The target is a DUF736 domain-containing protein: MSTIGTFIRAGDIYTGTLLTLTLNVTVNIVPTDRNSDQGPDYRIYWGSVDCGAAWKRTNEAGRECLSVKIDDPAFPHPIYASLYPDDEPGLFNLVWKRPKG

The starting nanobody, numbered sequentially along its chain: QVQLQESGGGLVQPGGSLRLSCAASGFDANYLFDNWVRQAPGEGREWVSSISGSGDQIYYADSVKGRFTIARDNVKNTLYLLMDSLKSDDTAVYYCARITLVSPAKRRFGASWGQGTQVTVSS

Modelled complex:
């Protein structure tokens, strides 16, 4: 598993940076509005460009995290990752694992 | 370790303007992005604005969009928040925060926070 980003949360908004060998971009994760009773809980923006979505999840310990999907035409596949709280309050780590196969 | 100090807060009438500053000092390699966050009395923290390390990615909360401007002076190592058209709802303590890569080899990140500056919008 690899940490590929870090986010700060204040209120219900996350702002953070994806940091990989080829990416260094700052994105904004914003709650969806009243139209999303079956869609994602969040949309993800790079500038004004909608580049992904996130869903609230509860892990085995009963703690809230986010399942994150980010996609771009330059990616061979979408990035699927999990956003977990860091020990430092208000800070979150985006964790990625290579899919088998 | 970077140290952050906010200034420029004060009492202002509705419709007024203020410029907040956040001076960064100390060792500051590998920072990634800067933020303004505010907290009104008895409320949780609310994200206000963020700017990437390169300065080319800027984000604002909907509640401040069009009224506030985030900026950074890399020569002075100072982050700014220019606040126009202030409303009573903007009354809060404003904090700056800088996110850094504190251990590149282990890809560990950290946040440095300022002590806050009070903004009060009242007639």
């Amino acid at each position: 598993m690899s940490t590929i980003g870090t986010f700060i949360r204040a209120g219900d908004i996350y702002t953070g940076t994806l940091l990989t060998l080829t990416l260094n971009v700052t994105v904004n994760i914003v709650p969806t509005d009243r139209n999303s009773d079956q869609g994602p809980d969040y949309r993800i923006y790079w500038g004004s460009v909608d580049c992904g979505a996130a869903w609230k999840r509860t892990n085995e310990a009963g703690r809230e995290c986010l399942s994150v999907k980010i996609d771009d035409p330059a990616f061979p596949h979408p990035i699927y990752a999990s956003l977990y709280p860091d020990d430092e309050p208000g800070l979150f780590n985006l964790v990625w694992k290579r899919p088998k196969g | 370790q970077v140290q952050l100090q906010e200034s420029g807060g004060g009492l202002v009438q509705p419709g007024g303007s203020l410029r907040l500053s956040c001076a960064a000092s100390g060792f500051d390699a590998n920072y990634l992005f800067d933020n303004w966050v505010r907290q009104a009395p008895g409320e949780g923290r609310e994200w206000v604005s963020s700017i990437s390390g390169s300065g080319d990615q800027i984000y604002y909360a909907d509640s401040v969009k069009g009224r506030f401007t985030i900026a950074r002076d890399n020569v002075k190592n100072t982050l700014y928040l220019l606040m126009d058209s202030l409303k009573s709802d903007d009354t809060a303590v404003y904090y700056c925060a800088r996110i850094t890569l504190v251990s590149p080899a282990k890809r560990r990140f950290g946040a440095s926070w300022g002590q806050g500056t009070q903004v009060t919008v009242s007639s």

Every verdict on binding comes from a predicted interface, so structures and outcomes alike are computed, not measured.

What happens when the binder takes p.Tyr59Gln and p.Arg107Val together? The design ranks far lower than its parent, the starting nanobody. In the parent, Tyr59 in CDR2 hydrogen-bonds to the backbone of target Thr26, Tyr45 and Gly47, while Arg107 in CDR3 bonds to the backbone of target Thr3 and Leu19. Glutamine lacks the ring and valine has no polar side chain, so either edit could be costly. The variant cannot be placed reliably, leaving its contacts unknown.

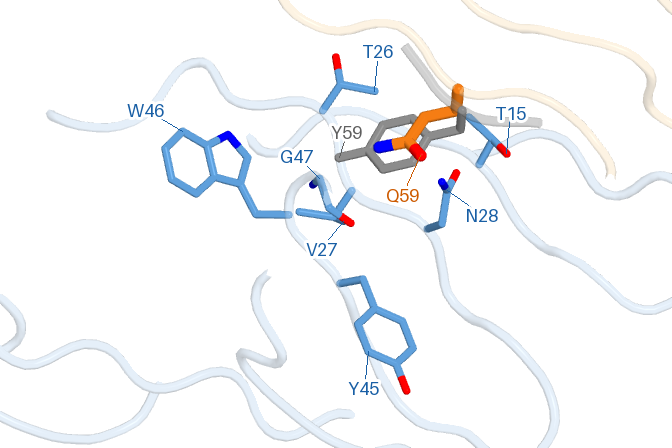
The p.Tyr59Gln site, with the old side chain gray, the new one orange and target residues, including Thr26, Tyr45 and Gly47, blue. Only one of the repeated predictions is pictured each time, with dashes for its possible hydrogen bonds; a bond that most other predictions lack is treated as absent in the text.

How do p.Ser50Tyr and p.Ser52Asn fare in CDR2? They bring a large predicted loss. The parent's Ser50 rests against target Thr15, and its Ser52 grazes target Thr26. Both replacements are larger and may crowd these strands, though there is no trustworthy pose to confirm it.

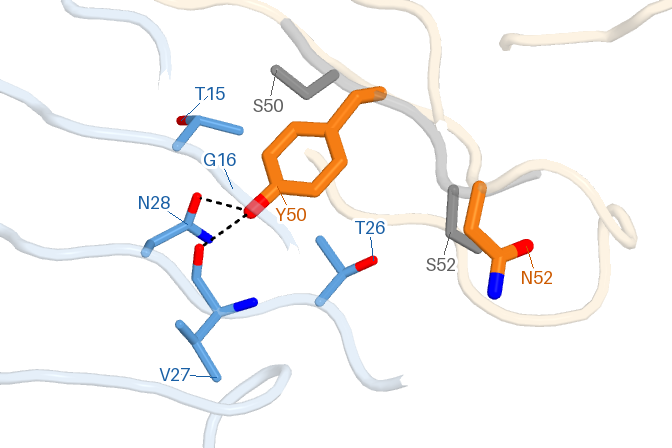
The edits p.Ser50Tyr and p.Ser52Asn beside target Thr15, Gly16 and Thr26.

What comes of pairing p.Tyr59Phe with p.Phe109Val? This step is expected to hurt badly. Phenylalanine at 59 keeps the ring but drops the hydroxyl, while valine at 109 shrinks a CDR3 side chain that covers target Thr3, Gly5, Thr6 and Leu19. Lost hydrogen bonding or lost packing could be responsible, but the variant's placement is too uncertain to tell.

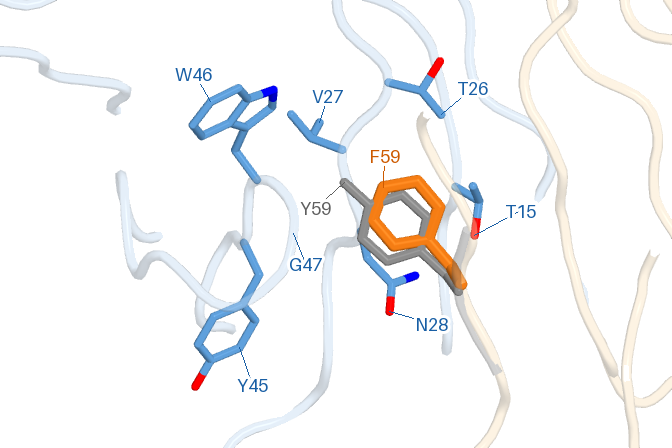
The p.Tyr59Phe site near target Thr26, Tyr45 and Gly47, with the variant laid onto the parent's pose.

Where do p.Leu32Val, p.Gln57Ala and p.Tyr59Arg leave the design? It ranks far lower, with no dependable pose. The parent's Leu32 in CDR1 only brushes the target, but its Gln57 lies against target Thr26 and Trp46. Alanine removes most of that side chain, and arginine puts a flexible, charged group in place of the nearby ring. The cost of each edit cannot be separated.

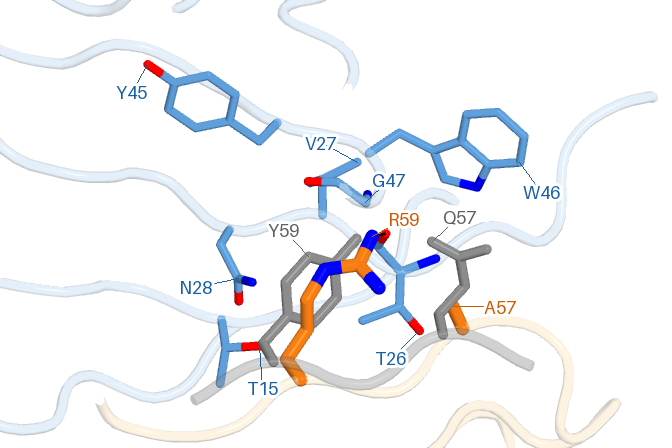
The edits p.Tyr59Arg and p.Gln57Ala with target Thr26, Trp46 and Gly47.

What if p.Tyr59Phe comes with p.Ser50Asp? The modelled interface deteriorates sharply, and the binder finds no convincing position. Besides removing the tyrosine hydroxyl, this step puts a charge where the binder meets target Thr15, and burying a carboxylate is usually expensive. Neither step containing p.Tyr59Phe tests it alone.

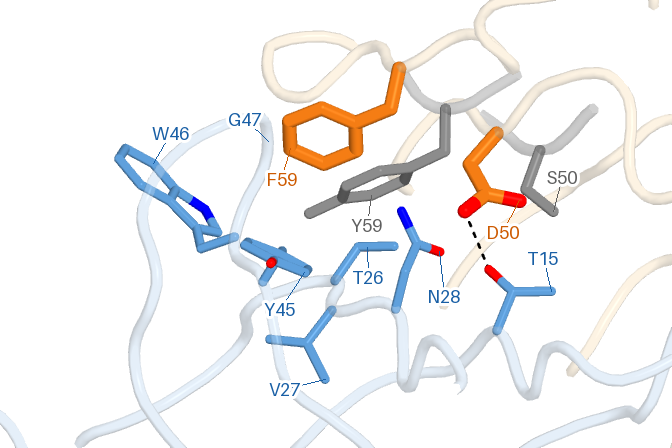
The edits p.Tyr59Phe and p.Ser50Asp near target Thr15, Thr26 and Gly47.

How does the binder respond to p.Phe33Ile and p.Ala111Val? The result is a predicted loss. In CDR1, Phe33 spans target Ile8, Thr15, Gly16 and Thr17, whereas isoleucine meets target Thr17 and Thr26. In CDR3, Val111 touches target Glu88 and Leu91 but lacks alanine's backbone hydrogen bond to that glutamate. The hydrogen bond to target Thr15 also passes from binder Trp47 to Ser50. Poorer coverage around that threonine may contribute, as may the missing backbone bond.

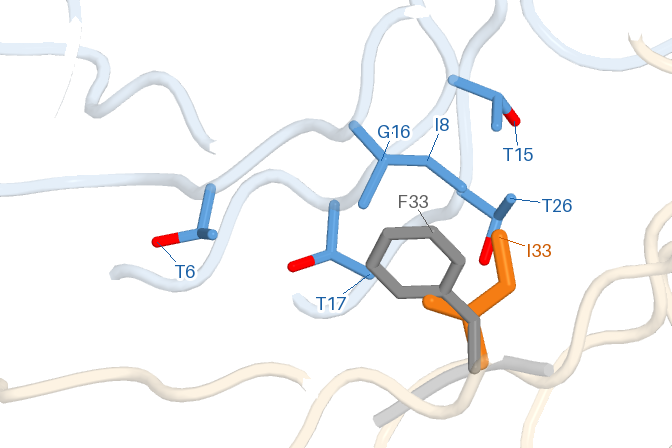
The p.Phe33Ile site among target Ile8, Thr15, Thr17 and Thr26.

What do p.Asn35Gln, p.Arg107Thr and p.Gly110Leu do together? They are expected to hurt greatly. The parent's Asn35 sits against target Ile8, and its Gly110 skims target Glu88 and Leu91. Both positions grow, while threonine at 107 is probably too short to reach the target backbone as arginine does. Without a reliable model of the complex, the cause stays open.

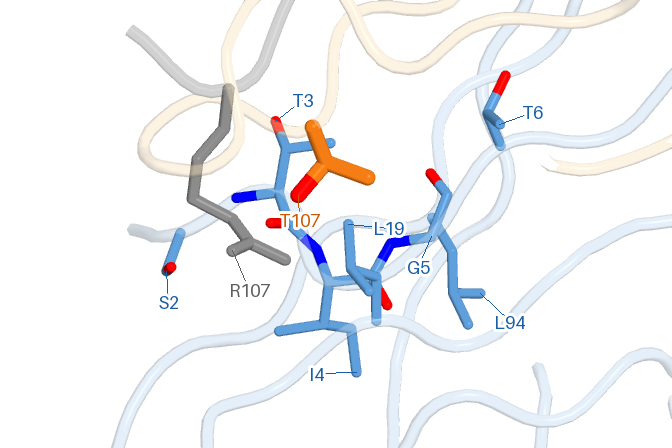
The p.Arg107Thr site near target Thr3 and Leu19, with the variant superposed on the parent's pose.

What if p.Phe33Ile is combined with p.Pro104Arg? The design ranks far lower. Ile33 now meets target Gly16 and Thr26, again giving up the ring's contacts with target Ile8 and Thr15, and binder Trp47 loses its hydrogen bond to that threonine. Position 104 in CDR3 makes no lasting contact in either form. Removing proline might loosen the loop, but the contacts do not explain the size of the loss.

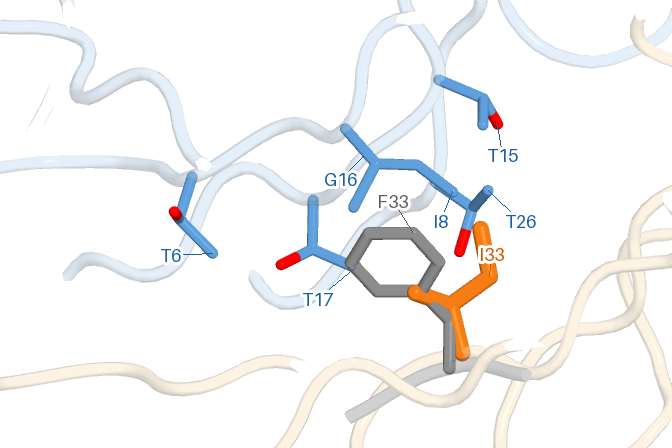
The p.Phe33Ile site with target Thr15, Gly16 and Thr26.

What does p.Gly110Arg do alone? The modelled interface improves, and this variant becomes the parent. Like glycine, arginine only skims target Glu88 and Leu91. Next to it, binder Ala111 gains contact with target Leu91, while binder Phe109 loses contact with target Thr3. Attraction to the glutamate or a stiffer CDR3 could account for the gain, though no salt bridge appears.

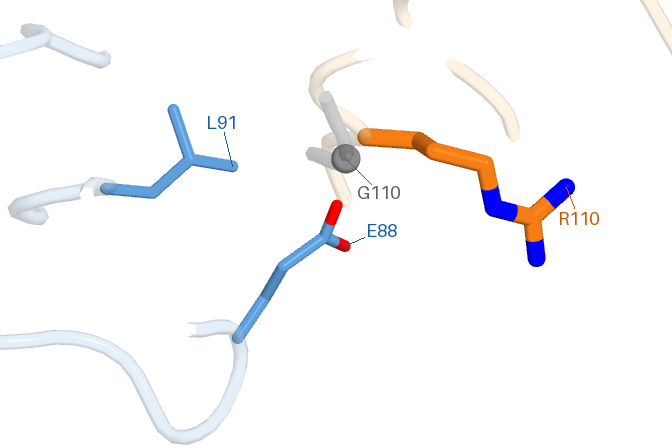
The p.Gly110Arg site beside target Glu88 and Leu91.

How do p.Asn30Glu and p.Phe33Gln fare in CDR1? They give a predicted gain, and both are carried forward. Where phenylalanine offers only packing, Gln33 hydrogen-bonds to target Thr15 and Thr17, including the latter's backbone, and still lies against target Gly16 and Thr26. Binder Ser50 also takes over from Trp47 in bonding to target Thr15. An amide seems well suited to this threonine-rich surface. Position 30 has no stable contact before or after, though its share is not isolated.

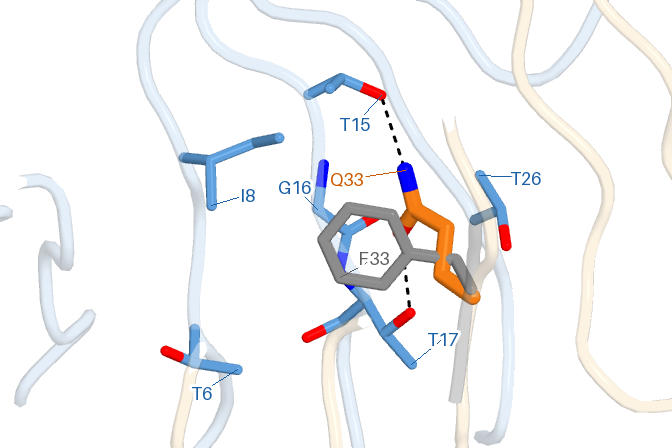
The p.Phe33Gln site facing target Thr15, Gly16, Thr17 and Thr26.

What follows from p.Ala111Tyr? It is expected to hurt. In this parent, alanine makes only glancing contact with target Ile8, Glu88 and Leu91. Tyrosine settles against target Ile8, Gly90 and Leu91, but the binder's framework Trp113 loses its own contact with that isoleucine. The new ring may be displacing a useful neighbour.

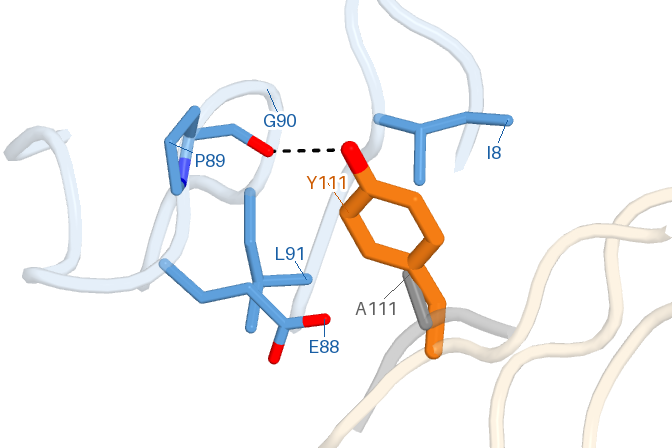
The p.Ala111Tyr site with target Ile8, Glu88, Gly90 and Leu91.

Where does a design with p.Leu32Asn and p.Tyr59Gly rank? It falls far below the parent. Asn32 keeps leucine's contact with target Thr17 but not its hydrophobic contact with target Leu19. Gly59 gives up the packing and backbone hydrogen bonds at target Thr26 and Gly47, and binder Gln33 loses its bond to the backbone of target Thr17. The damage may be spread over both loops, with glycine also making CDR2 more flexible.

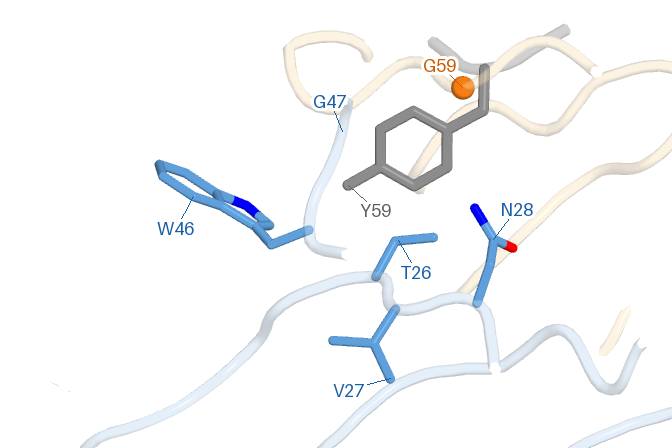
The p.Tyr59Gly site near target Thr26, Trp46 and Gly47.

What is the effect of p.Tyr31Val, p.Ile99Leu and p.Ala105Arg? The design ranks higher, and all three edits pass into the parent. In CDR3, Ile99 touches target Ile8, whereas leucine, branching farther from the backbone, lies along target Thr6, Phe7 and Ile8. Binder Gln57 gains a hydrogen bond to the backbone of target Asn24, and binder Tyr59 trades its backbone partners for a bond to target Trp46. Positions 31 and 105 make no lasting contact, so leucine is a plausible but unproven source of the gain.

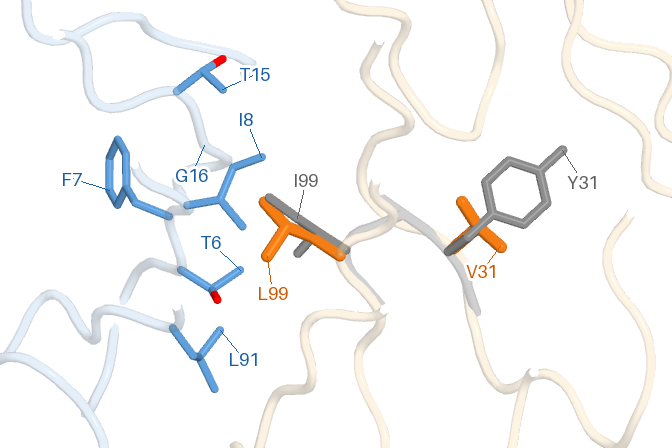
The edits p.Ile99Leu and p.Tyr31Val, shown with target Thr6, Phe7 and Ile8.

What happens when p.Gln33Phe restores the original ring? The modelled interface deteriorates markedly. Phenylalanine rests on target Thr15 and Gly16 but cannot reproduce the amide's hydrogen bonds to target Thr15 and Thr17. The CDR2 bonds to target Asn24 and Trp46 gained in the previous step also disappear. This lone edit shows that the predictions strongly prefer glutamine in this parent, probably for its hydrogen bonding.

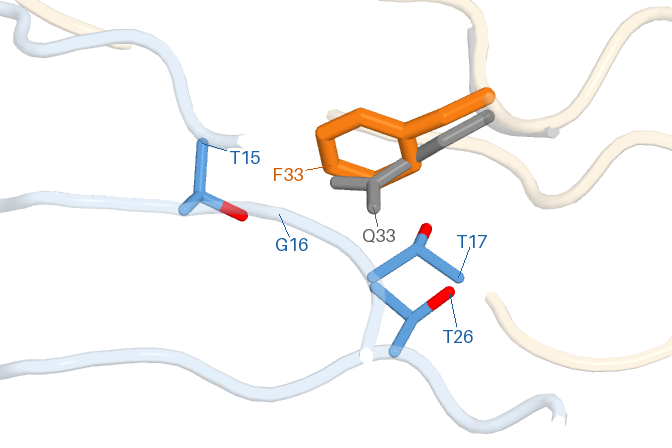
The p.Gln33Phe site against target Thr15, Gly16 and Thr17.

How does p.Tyr59Asn fare by itself? The ranking is essentially unchanged, and the parent keeps tyrosine. Asparagine only brushes target Thr26 and Gly47 and lacks the hydrogen bond to target Trp46. The ring's contacts thus appear dispensable in this parent, a reason not to blame position 59 alone for the earlier losses, which all involve other edits and earlier parents.

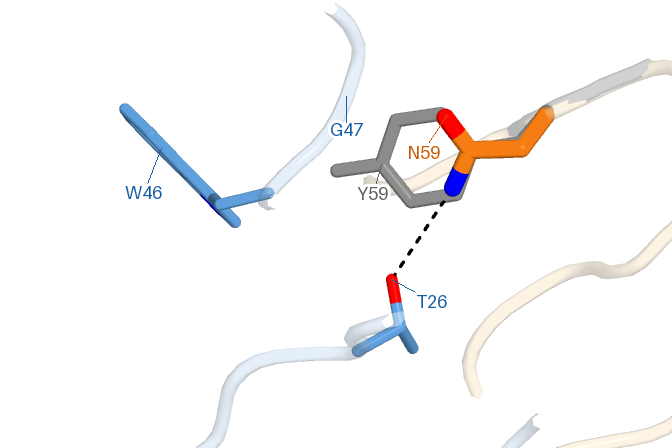
The p.Tyr59Asn site beside target Thr26, Trp46 and Gly47.

What do p.Ser50Met and p.Ser52Thr bring? The predicted loss is large. Both new side chains lean on target Thr26, and the hydrogen bond from Ser50 to target Thr15 is gone. Binder Gln57 gains a bond to target Thr26 but lets go of target Asn24 and Val25, while binder Leu32 leaves target Leu19. The added bulk seems to disturb the surrounding fit.

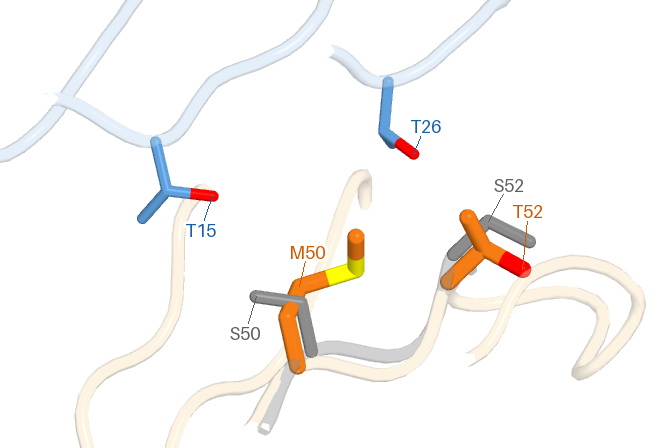
The edits p.Ser50Met and p.Ser52Thr next to target Thr15 and Thr26.

How does the design fare with p.Gln33Asn, p.Ser52Trp and p.Phe109Arg? It ranks far lower and cannot be positioned with confidence. Asparagine may be too short for glutamine's bonds to target Thr15 and Thr17, tryptophan adds bulk beside target Thr26, and arginine puts a charge where the ring covers target Thr3, Thr6 and Leu19. Any of these could contribute.

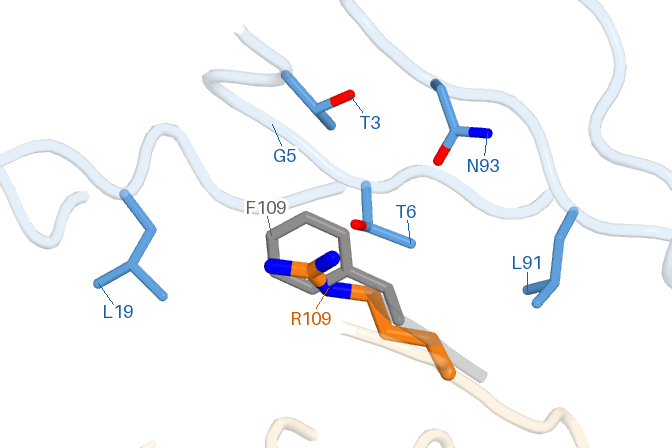
The p.Phe109Arg site near target Thr3, Thr6 and Leu19.

The best design carries p.Asn30Glu, p.Tyr31Val, p.Phe33Gln, p.Ile99Leu, p.Ala105Arg and p.Gly110Arg. It ranks far higher than the start, and its interface is predicted with confidence.

Its sequence is: QVQLQESGGGLVQPGGSLRLSCAASGFDAEVLQDNWVRQAPGEGREWVSSISGSGDQIYYADSVKGRFTIARDNVKNTLYLLMDSLKSDDTAVYYCARLTLVSPRKRRFRASWGQGTQVTVSS

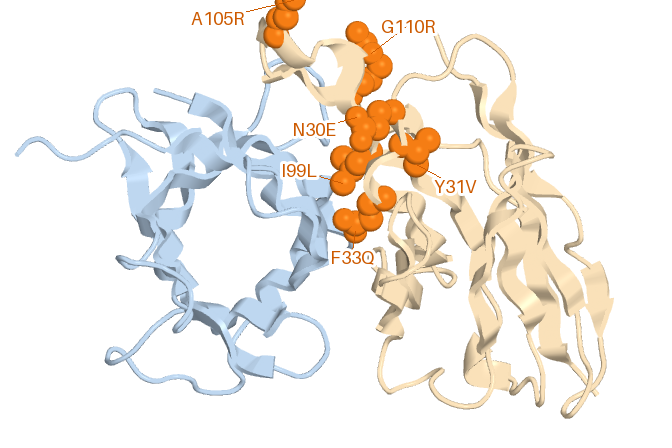
The final complex, with the target pale blue, the binder pale orange and the side chains that differ from the start as orange spheres.

Against this target, the predictions favor a binder that meets the strand threonines with hydrogen bonds and the nearby hydrophobic residues with nonpolar packing. The clearest preference is for glutamine at binder position 33, bonding to target Thr15 and Thr17, with a small serine at 50 alongside. Binder Leu99 and Trp113 cover target Ile8, while binder Leu32, Leu101 and Phe109 gather around target Leu19. Binder Gln57 and Arg107 use long polar side chains to reach the target backbone, and framework Val37, Arg45 and Trp47 add further contacts, although none of these supporting residues is tested alone. Arginine is favored over glycine at 110, and position 59 accepts tyrosine or asparagine in the final design.

The predictions disfavor phenylalanine at 33 and tyrosine at 111, where alanine suffices. On the weaker evidence of combined edits, they also argue against isoleucine at 33, larger or charged residues at 50, added bulk at 52, glycine at 59, shorter side chains at 107 and removal of the ring at 109.